The target was a bacterial methyltransferase type 11 domain-containing protein.

Target sequence: MDVNQDQIWDHYQNEAPHSFSGSDARISYLVNQIPKGARCLNIGVGNGNFEKFAYQKGIDIHSLDPSTRSIENLQTLIEEKAKVGYSQAIPFGDGCFDVVIMSEVLEHLEDEVLIQTYSEVNRVLKLNGKFIGTVPSNEDLLLNTVVSPSDGYVFHRWGHLQSFDLKRLEKELSINFKKILVKELIFVNWRTLNWKGKIISGMKLLTHKLGSSGTGRNLYFVATK

Starting minibinder sequence: MLEELRRRFGMSDEEFELFKELVRLWEKWAKLDVNLSKKEVERYYKYFAKNRRYLEEYRKLAR

Computed backbone of the complex, before any changes:
Amino acid sequence: MDVNQDQIWDHYQNEAPHSFSGSDARISYLVNQIPKGARCLNIGVGNGNFEKFAYQKGIDIHSLDPSTRSIENLQTLIEEKAKVGYSQAIPFGDGCFDVVIMSEVLEHLEDEVLIQTYSEVNRVLKLNGKFIGTVPSNEDLLLNTVVSPSDGYVFHRWGHLQSFDLKRLEKELSINFKKILVKELIFVNWRTLNWKGKIISGMKLLTHKLGSSGTGRNLYFVATK
Amino acid sequence: MLEELRRRFGMSDEEFELFKELVRLWEKWAKLDVNLSKKEVERYYKYFAKNRRYLEEYRKLAR
Repeated sequence: MDVNQDQIWDHYQNEAPHSFSGSDARISYLVNQIPKGARCLNIGVGNGNFEKFAYQKGIDIHSLDPSTRSIENLQTLIEEKAKVGYSQAIPFGDGCFDVVIMSEVLEHLEDEVLIQTYSEVNRVLKLNGKFIGTVPSNEDLLLNTVVSPSDGYVFHRWGHLQSFDLKRLEKELSINFKKILVKELIFVNWRTLNWKGKIISGMKLLTHKLGSSGTGRNLYFVATK
Repeated sequence: MLEELRRRFGMSDEEFELFKELVRLWEKWAKLDVNLSKKEVERYYKYFAKNRRYLEEYRKLAR
């Protein structure tokens, strides 16, 4: 049995929306990288909070996601700027955007689609525009596999198909982009943590700065056209 | 310009009809910034999967 990536994606965005509730730190960090007034495309909308924060900042926000339900919800905020579709065939014109965002999306893409997505993101960016995003760092895909109870099929819990490290991501981005920054980050949402969570998160930030290789890290990237 | 691409790629009559519809959907959806119906979106991606190289060449010429 092949795992349907769209159904996994739709489930976590719409049927279990609180599974995204811990992402506000990451979303705020990404929105802060985008100038007010910039024309931005977010691919992979999640719970829609990126669009809300970007809209409030005065970013000219556009969205692309395969989930009809997710896009219909966003259309009340940004109308035709939210489109149903896939990243390998972005339904916007050449050189439209200052910034394209893909946060926690690339790891869901099959090899051919991933290559096509890099090319399509380059196409829709303006000259000197930026592709910005995140992926899990050094994920061992086998550690999060599950077994279907109906037929014994083994697949990744969240539908991840790619594992990135800094070197791989830098190399792949350099095929279509001329200036690449990749760094490893830990995103902490201080406002939702209790006092124990704040201490643990502070220790994670300290160990990261001292060169510790902890689990739960993300690669943050910026690739310039 | 579409007839030139038809000749350049040697499109069959069927391929050319699908290519023309893909171009129509692209112009509407990407350039006019108009939402497509669910059926039109499905048709776009079906036609795009069959005609990716043709649309890519069209887009270069239609800049």

All structures and effects described here were computed by comparing predicted interfaces, and none was measured.

The D33S+F48I mutant looked, in prediction, like a large step backward from the starting design, which remained the incumbent. The binder's loop residue D33 had formed a salt bridge with the target's K83, and F48, in its third helix, had rested on the target's A89. The changes removed a charge and an aromatic ring together, and the variant could not be placed reliably on the target.

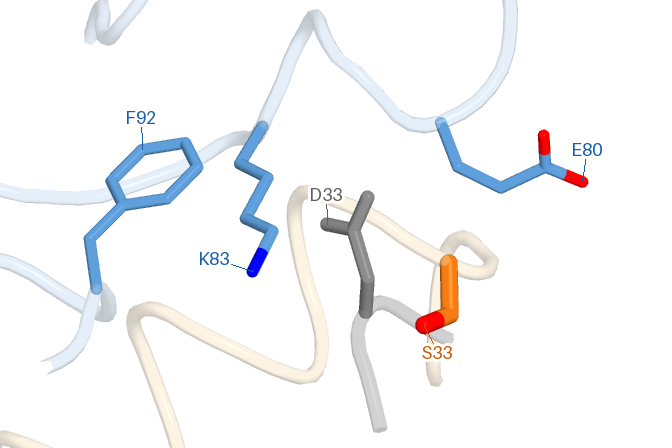
D33S, overlaid on the earlier pose, with the old side chain in gray, the new one in orange and target E80, K83 and F92 in blue. Here and below, any dashes link polar atoms that lie close in one sampled model; the text counts only contacts that most of the models share.

The F48L+R59E changes hurt predicted binding severely, and no dependable complex emerged. Position 48 again lost its ring. R59, farther along the binder's third helix, had paired with the target's E120 while lying against the like-charged R123. Glutamate might have suited that arginine, but it would also have faced an acid.

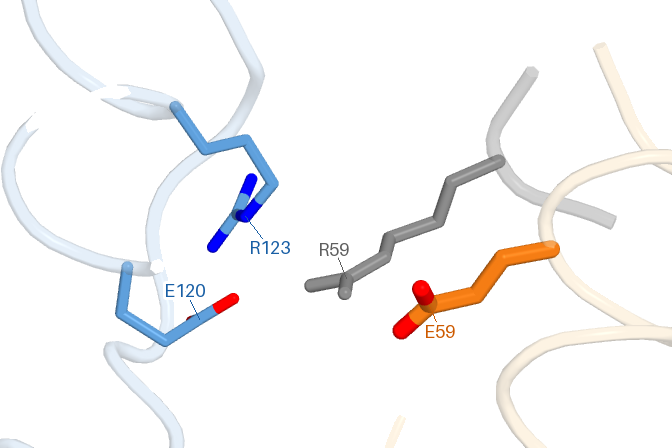
R59E with target E120 and R123.

The A30P+N35D variant was expected to lose much of its affinity, and its placement was uncertain. A30, in the binder's second helix, had nestled against the target's P91 and F92, and the loop residue N35 against the target's E80. Proline could have distorted the helix, while aspartate could have repelled E80.

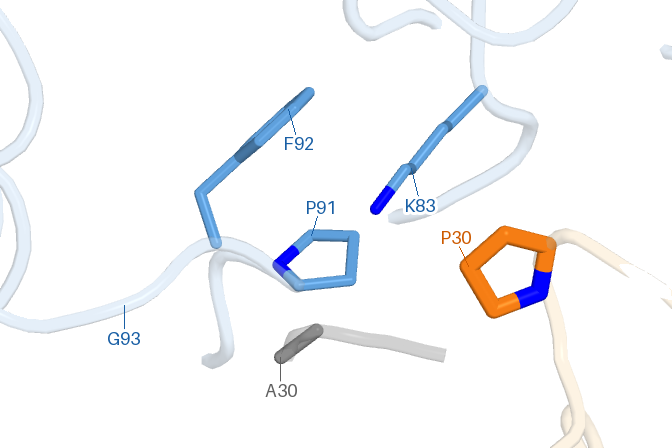
A30P, overlaid on the earlier pose, with target K83, P91, F92 and G93.

For predicted binding, A30L+V41I was harmful, though less so than the preceding designs. Both changes enlarged a nonpolar side chain, one against the target's P91 and F92, the other in the third helix, where V41 had only grazed the target's V84. Crowding was plausible, but the pose was too uncertain to show it.

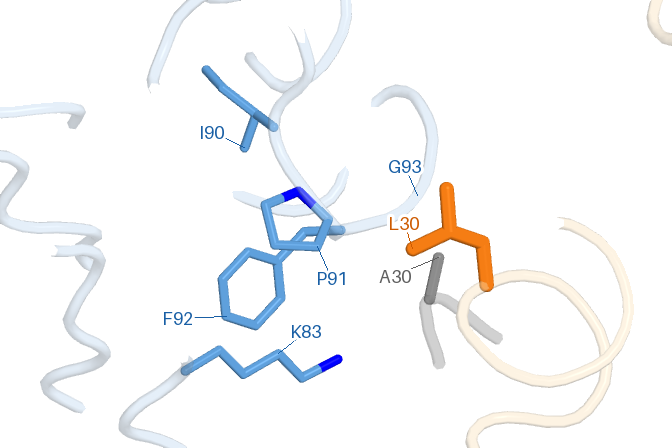
A30L with target K83, I90, P91, F92 and G93.

Introducing W29F+Y45W gave far looser modelled binding and no settled pose. W29, in the second helix, had lain against the target's K83, V84 and P91, with a backbone hydrogen bond to K83. Y45, in the third, had covered the target's G85, Y86 and A89 and hydrogen-bonded to the backbone of the latter two. Tryptophan, bulkier and lacking a hydroxyl, might have been unable to reproduce that fit.

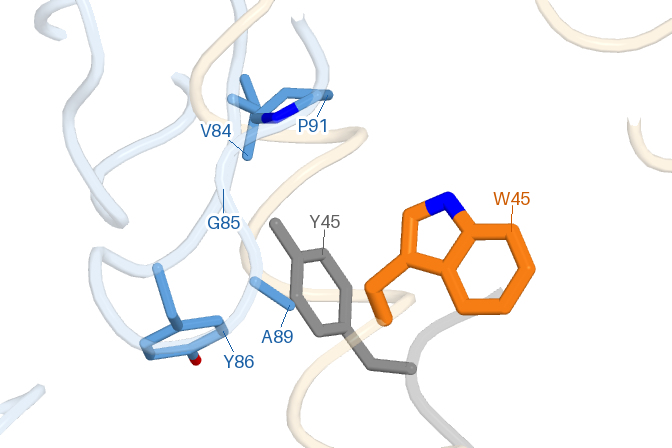
Y45W, overlaid on the earlier pose, with target V84, G85, Y86, A89 and P91.

The Y44G+R63H mutant looked like a major setback in the model, which found no convincing arrangement for it. Y44 had merely brushed the target's A89, but glycine could have weakened the third helix. At the binder's C-terminus, the mostly neutral histidine was a poor substitute for an arginine salt-bridged to the target's D94.

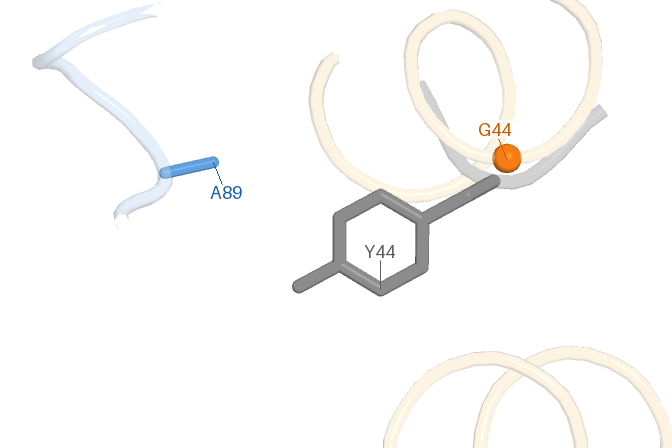
Y44G, overlaid on the earlier pose, with target A89.

The N35S+F48Y changes helped predicted binding greatly, and this design became the incumbent. Y48 kept the ring on the target's A89 and added a hydrogen bond to its E120, while the smaller S35 largely withdrew from the target's E80. Elsewhere, the binder's R52 gained a hydrogen bond to Q116, its R59 gained a salt bridge to D94, and its W26 eased away from G93. Adding a hydroxyl while preserving the ring was an attractive explanation, although the serine could have contributed too.

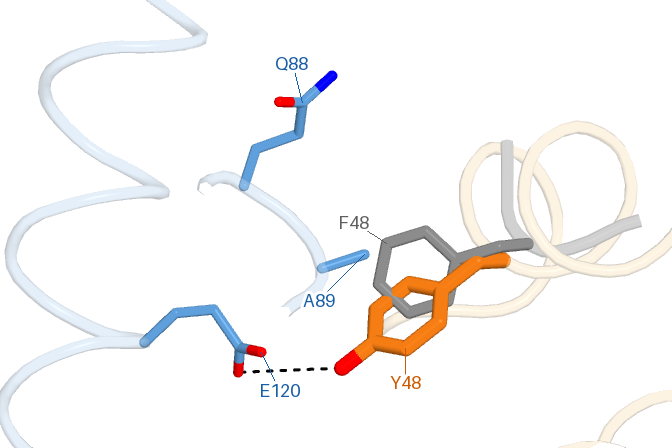
F48Y with target Q88, A89 and E120.

The A30E+R52L variant was predicted to lose a great deal of affinity against this new incumbent, and it had no trustworthy pose. The backbone of the binder's A30 had been hydrogen-bonded to that of the target's G93, a close approach that probably left little room for glutamate. R52, in the third helix, had hydrogen-bonded to the target's Q116 and the backbone of Q88, which a leucine side chain could not do.

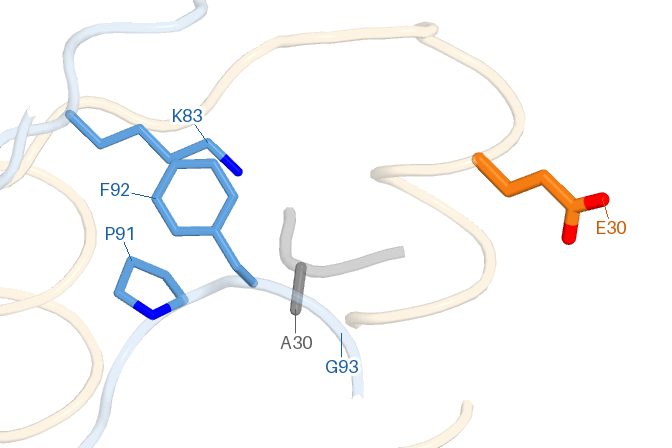
A30E, overlaid on the earlier pose, with target K83, P91, F92 and G93.

For computed binding, W26F+W29Y was very harmful. Both second-helix tryptophans gave way to smaller rings: W26 had lightly touched the target's F92, G93, D94 and R123, and W29 had covered its K83, V84 and P91. With the complex poorly defined, this design alone could not show which change mattered.

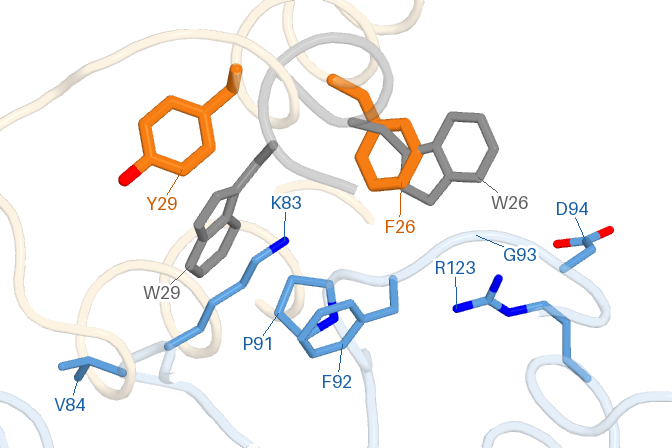
W29Y and W26F, overlaid on the earlier pose, with target K83, V84, P91, F92, G93, D94 and R123.

With R52H+R63H, the model showed much looser binding. The binder's H52 scarcely reached the target's Q116 and lost the hydrogen bonds that arginine had made, while H63 held the target's D94 by a hydrogen bond in place of a salt bridge. The backbone link between binder A30 and target G93 also disappeared. A new bond from the binder's Y48 to the backbone of Q88 evidently did not compensate.

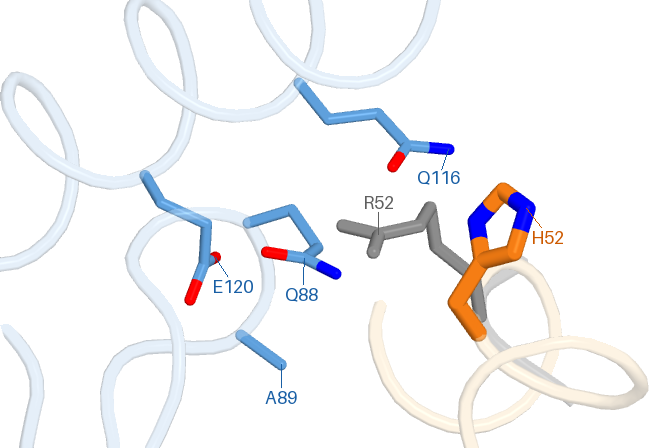
R52H with target Q88, A89, Q116 and E120.

The R52N mutant looked like a large step backward in prediction. Asparagine was polar but short, and it only skimmed the target's Q116, bonding neither to it nor to Q88. The link from binder A30 to target G93 was lost again, although the binder's W26 settled against G93 and R123. This isolated change suggested that position 52 needed arginine's reach as well as its hydrogen-bond donors.

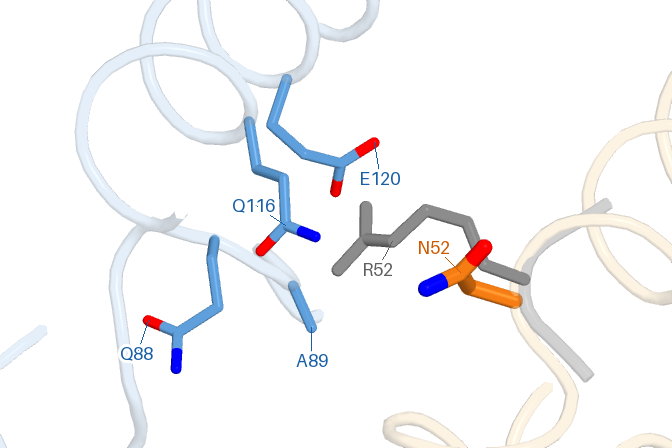
R52N with target Q88, A89, Q116 and E120.

The R59H change hurt predicted binding badly and left the docking in doubt. In the incumbent, R59 had formed salt bridges with the target's D94 and E120. A long, positive side chain between these acids apparently outweighed any repulsion from the target's R123, which also fitted the earlier result with glutamate.

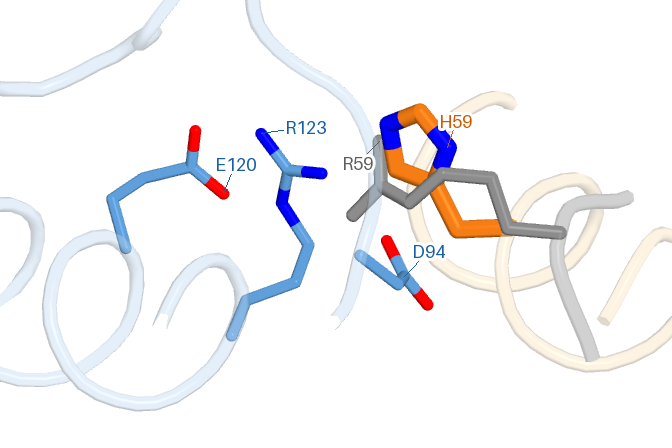
R59H with target D94, E120 and R123.

The A30D variant was expected to lose affinity sharply, and no reliable pose was found. The change put a carboxylate where a methyl group had met the target's P91 and F92, beside the backbone bond to G93. Stripping water from a charge in so snug and nonpolar a site was probably costly.

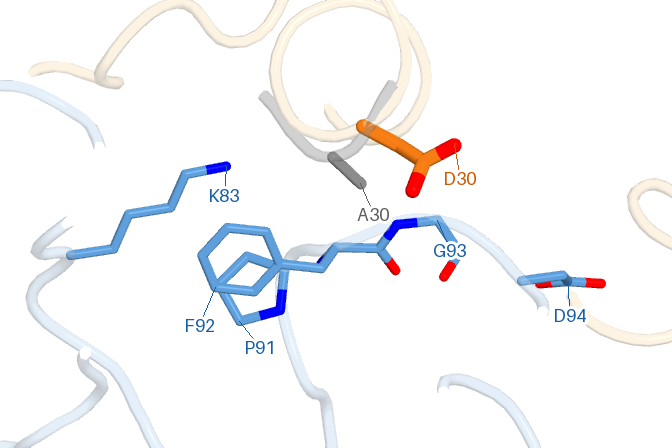
A30D, overlaid on the earlier pose, with target K83, P91, F92, G93 and D94.

For modelled binding, A30L+R59E was strongly harmful. Each change had already appeared in an unfavorable pair, and together they again gave an ill-defined complex. Leucine might have crowded the target's P91 and F92, while glutamate reversed the charge facing its D94 and E120.

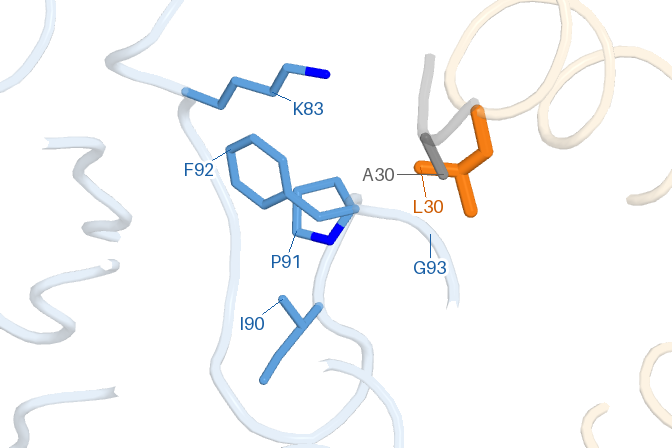
A30L with target K83, I90, P91, F92 and G93.

Introducing A30G+S35T led to far looser predicted binding, without a credible pose. Glycine removed the methyl group that had touched the target's P91 and F92, and it favors helices less than alanine does. Threonine added a branch in the loop near the target's E80. Although the effects were not separated, a smaller residue at position 30 appeared no more welcome than a larger one.

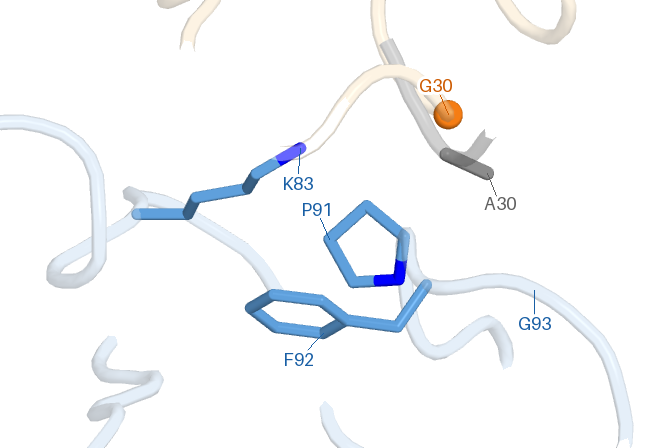
A30G with target K83, P91, F92 and G93.

The Y44R+Y45V mutant looked like a severe setback in the model and could not be positioned with confidence. The binder's Y44 had made only glancing contact with the target's A89, I90 and P91. Valine at position 45, however, offered neither the ring that had covered the target's G85, Y86 and A89 nor the hydroxyl to bond with that backbone, making it the likelier cause.

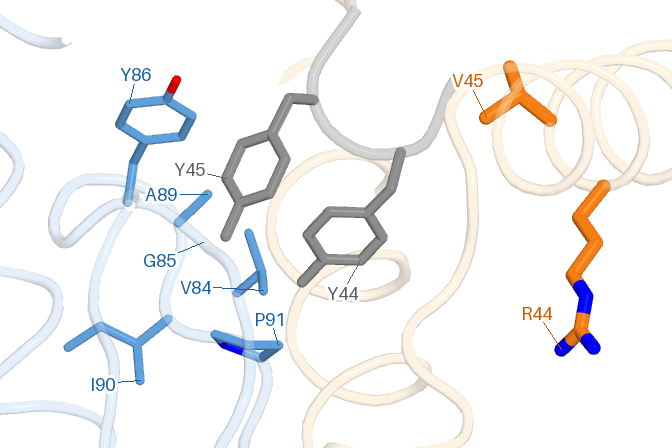
Y45V and Y44R, overlaid on the earlier pose, with target V84, G85, Y86, A89, I90 and P91.

The L18E+W29Y changes helped predicted binding, and both passed into a new incumbent. The binder's Y29 preserved the contacts with the target's K83 and P91 and traded packing on V84 for a hydrogen bond to its backbone. Position 18, in the second helix, made no consistent target contact before or after. The new bond was a plausible source of the gain, though an indirect effect of E18 remained possible. In hindsight, W26F became the stronger suspect in the earlier design containing W29Y.

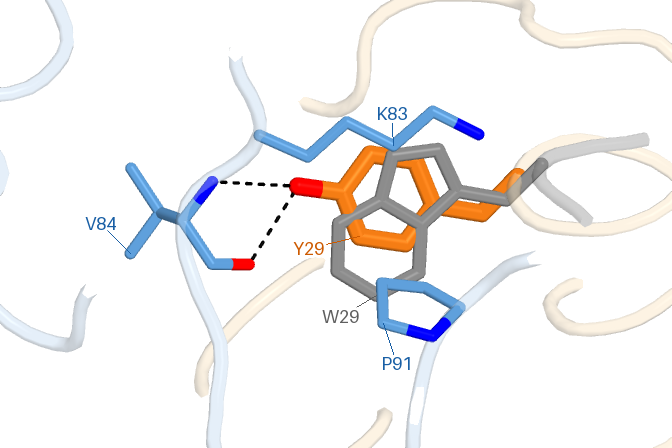
W29Y with target K83, V84 and P91.

The V34G variant was predicted to gain affinity, and it replaced the incumbent. The binder's V34 had made no lasting contact, and glycine only grazed the target's E80 and K83, but the surrounding contacts shifted. The binder's K31 made a backbone hydrogen bond to K83, its L32 met R39, and its W26 returned to G93. Meanwhile, binder A30 left P91 and binder D33 gave up its salt bridge to K83. Glycine's flexibility probably let the loop settle into a better fit, enough to outweigh those losses.

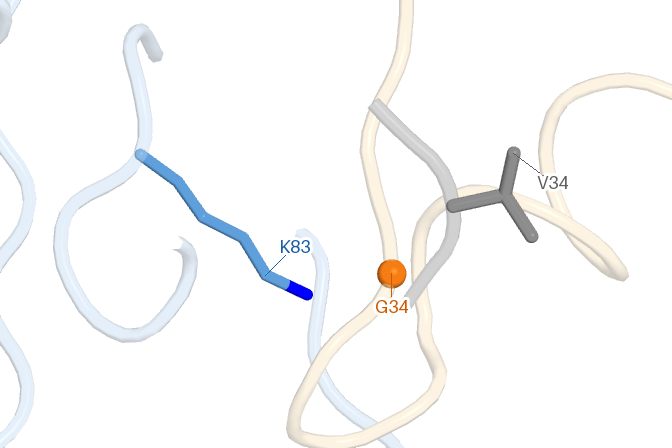
V34G with target K83.

This design, carrying L18E+W29Y+V34G+N35S+F48Y, was the best overall. It had a confidently modelled interface and was predicted to bind far better than the starting design.

Final sequence: MLEELRRRFGMSDEEFEEFKELVRLWEKYAKLDGSLSKKEVERYYKYYAKNRRYLEEYRKLAR

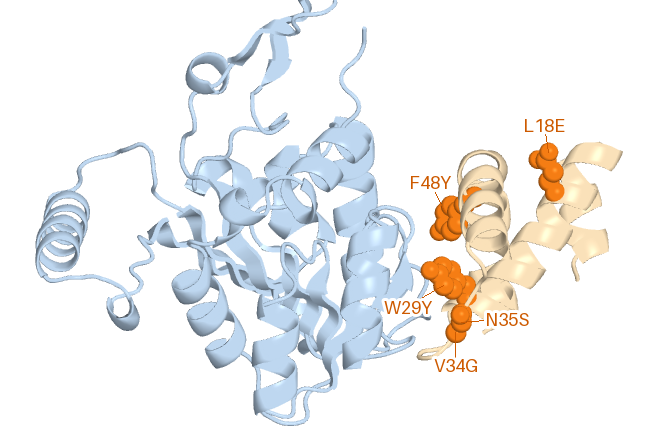
The whole final complex, with the target in pale blue, the binder in pale orange and the side chains that differ from the start as orange spheres.

The predictions favored a binder that covered the target's stretch from K83 to G93 with rings and hydrogen-bonded to its backbone. Tyrosine suited binder positions 29 and 45, which did both, and position 48, which lay on A89, although its bond to E120 did not persist in the final model. Each of these preferences rested on paired changes. Alanine was favored at position 30, close against the target's F92 and G93, and tryptophan was retained at 26. The binder's adjoining loop did best with glycine at 34 and serine at 35, leaving L32 against the target's R39, F92 and C96, and the D33 salt bridge proved dispensable in that setting.

On the polar side of the site, the predictions favored long, positive side chains: R52 for the target's Q88 and Q116, R59 for its E120 and, less certainly, R63 for its D94. They argued against shortening these arginines or reversing the charge at 59, against replacing the rings at 45 and 48 with aliphatic groups, and against charge, bulk or helix-breaking residues at position 30.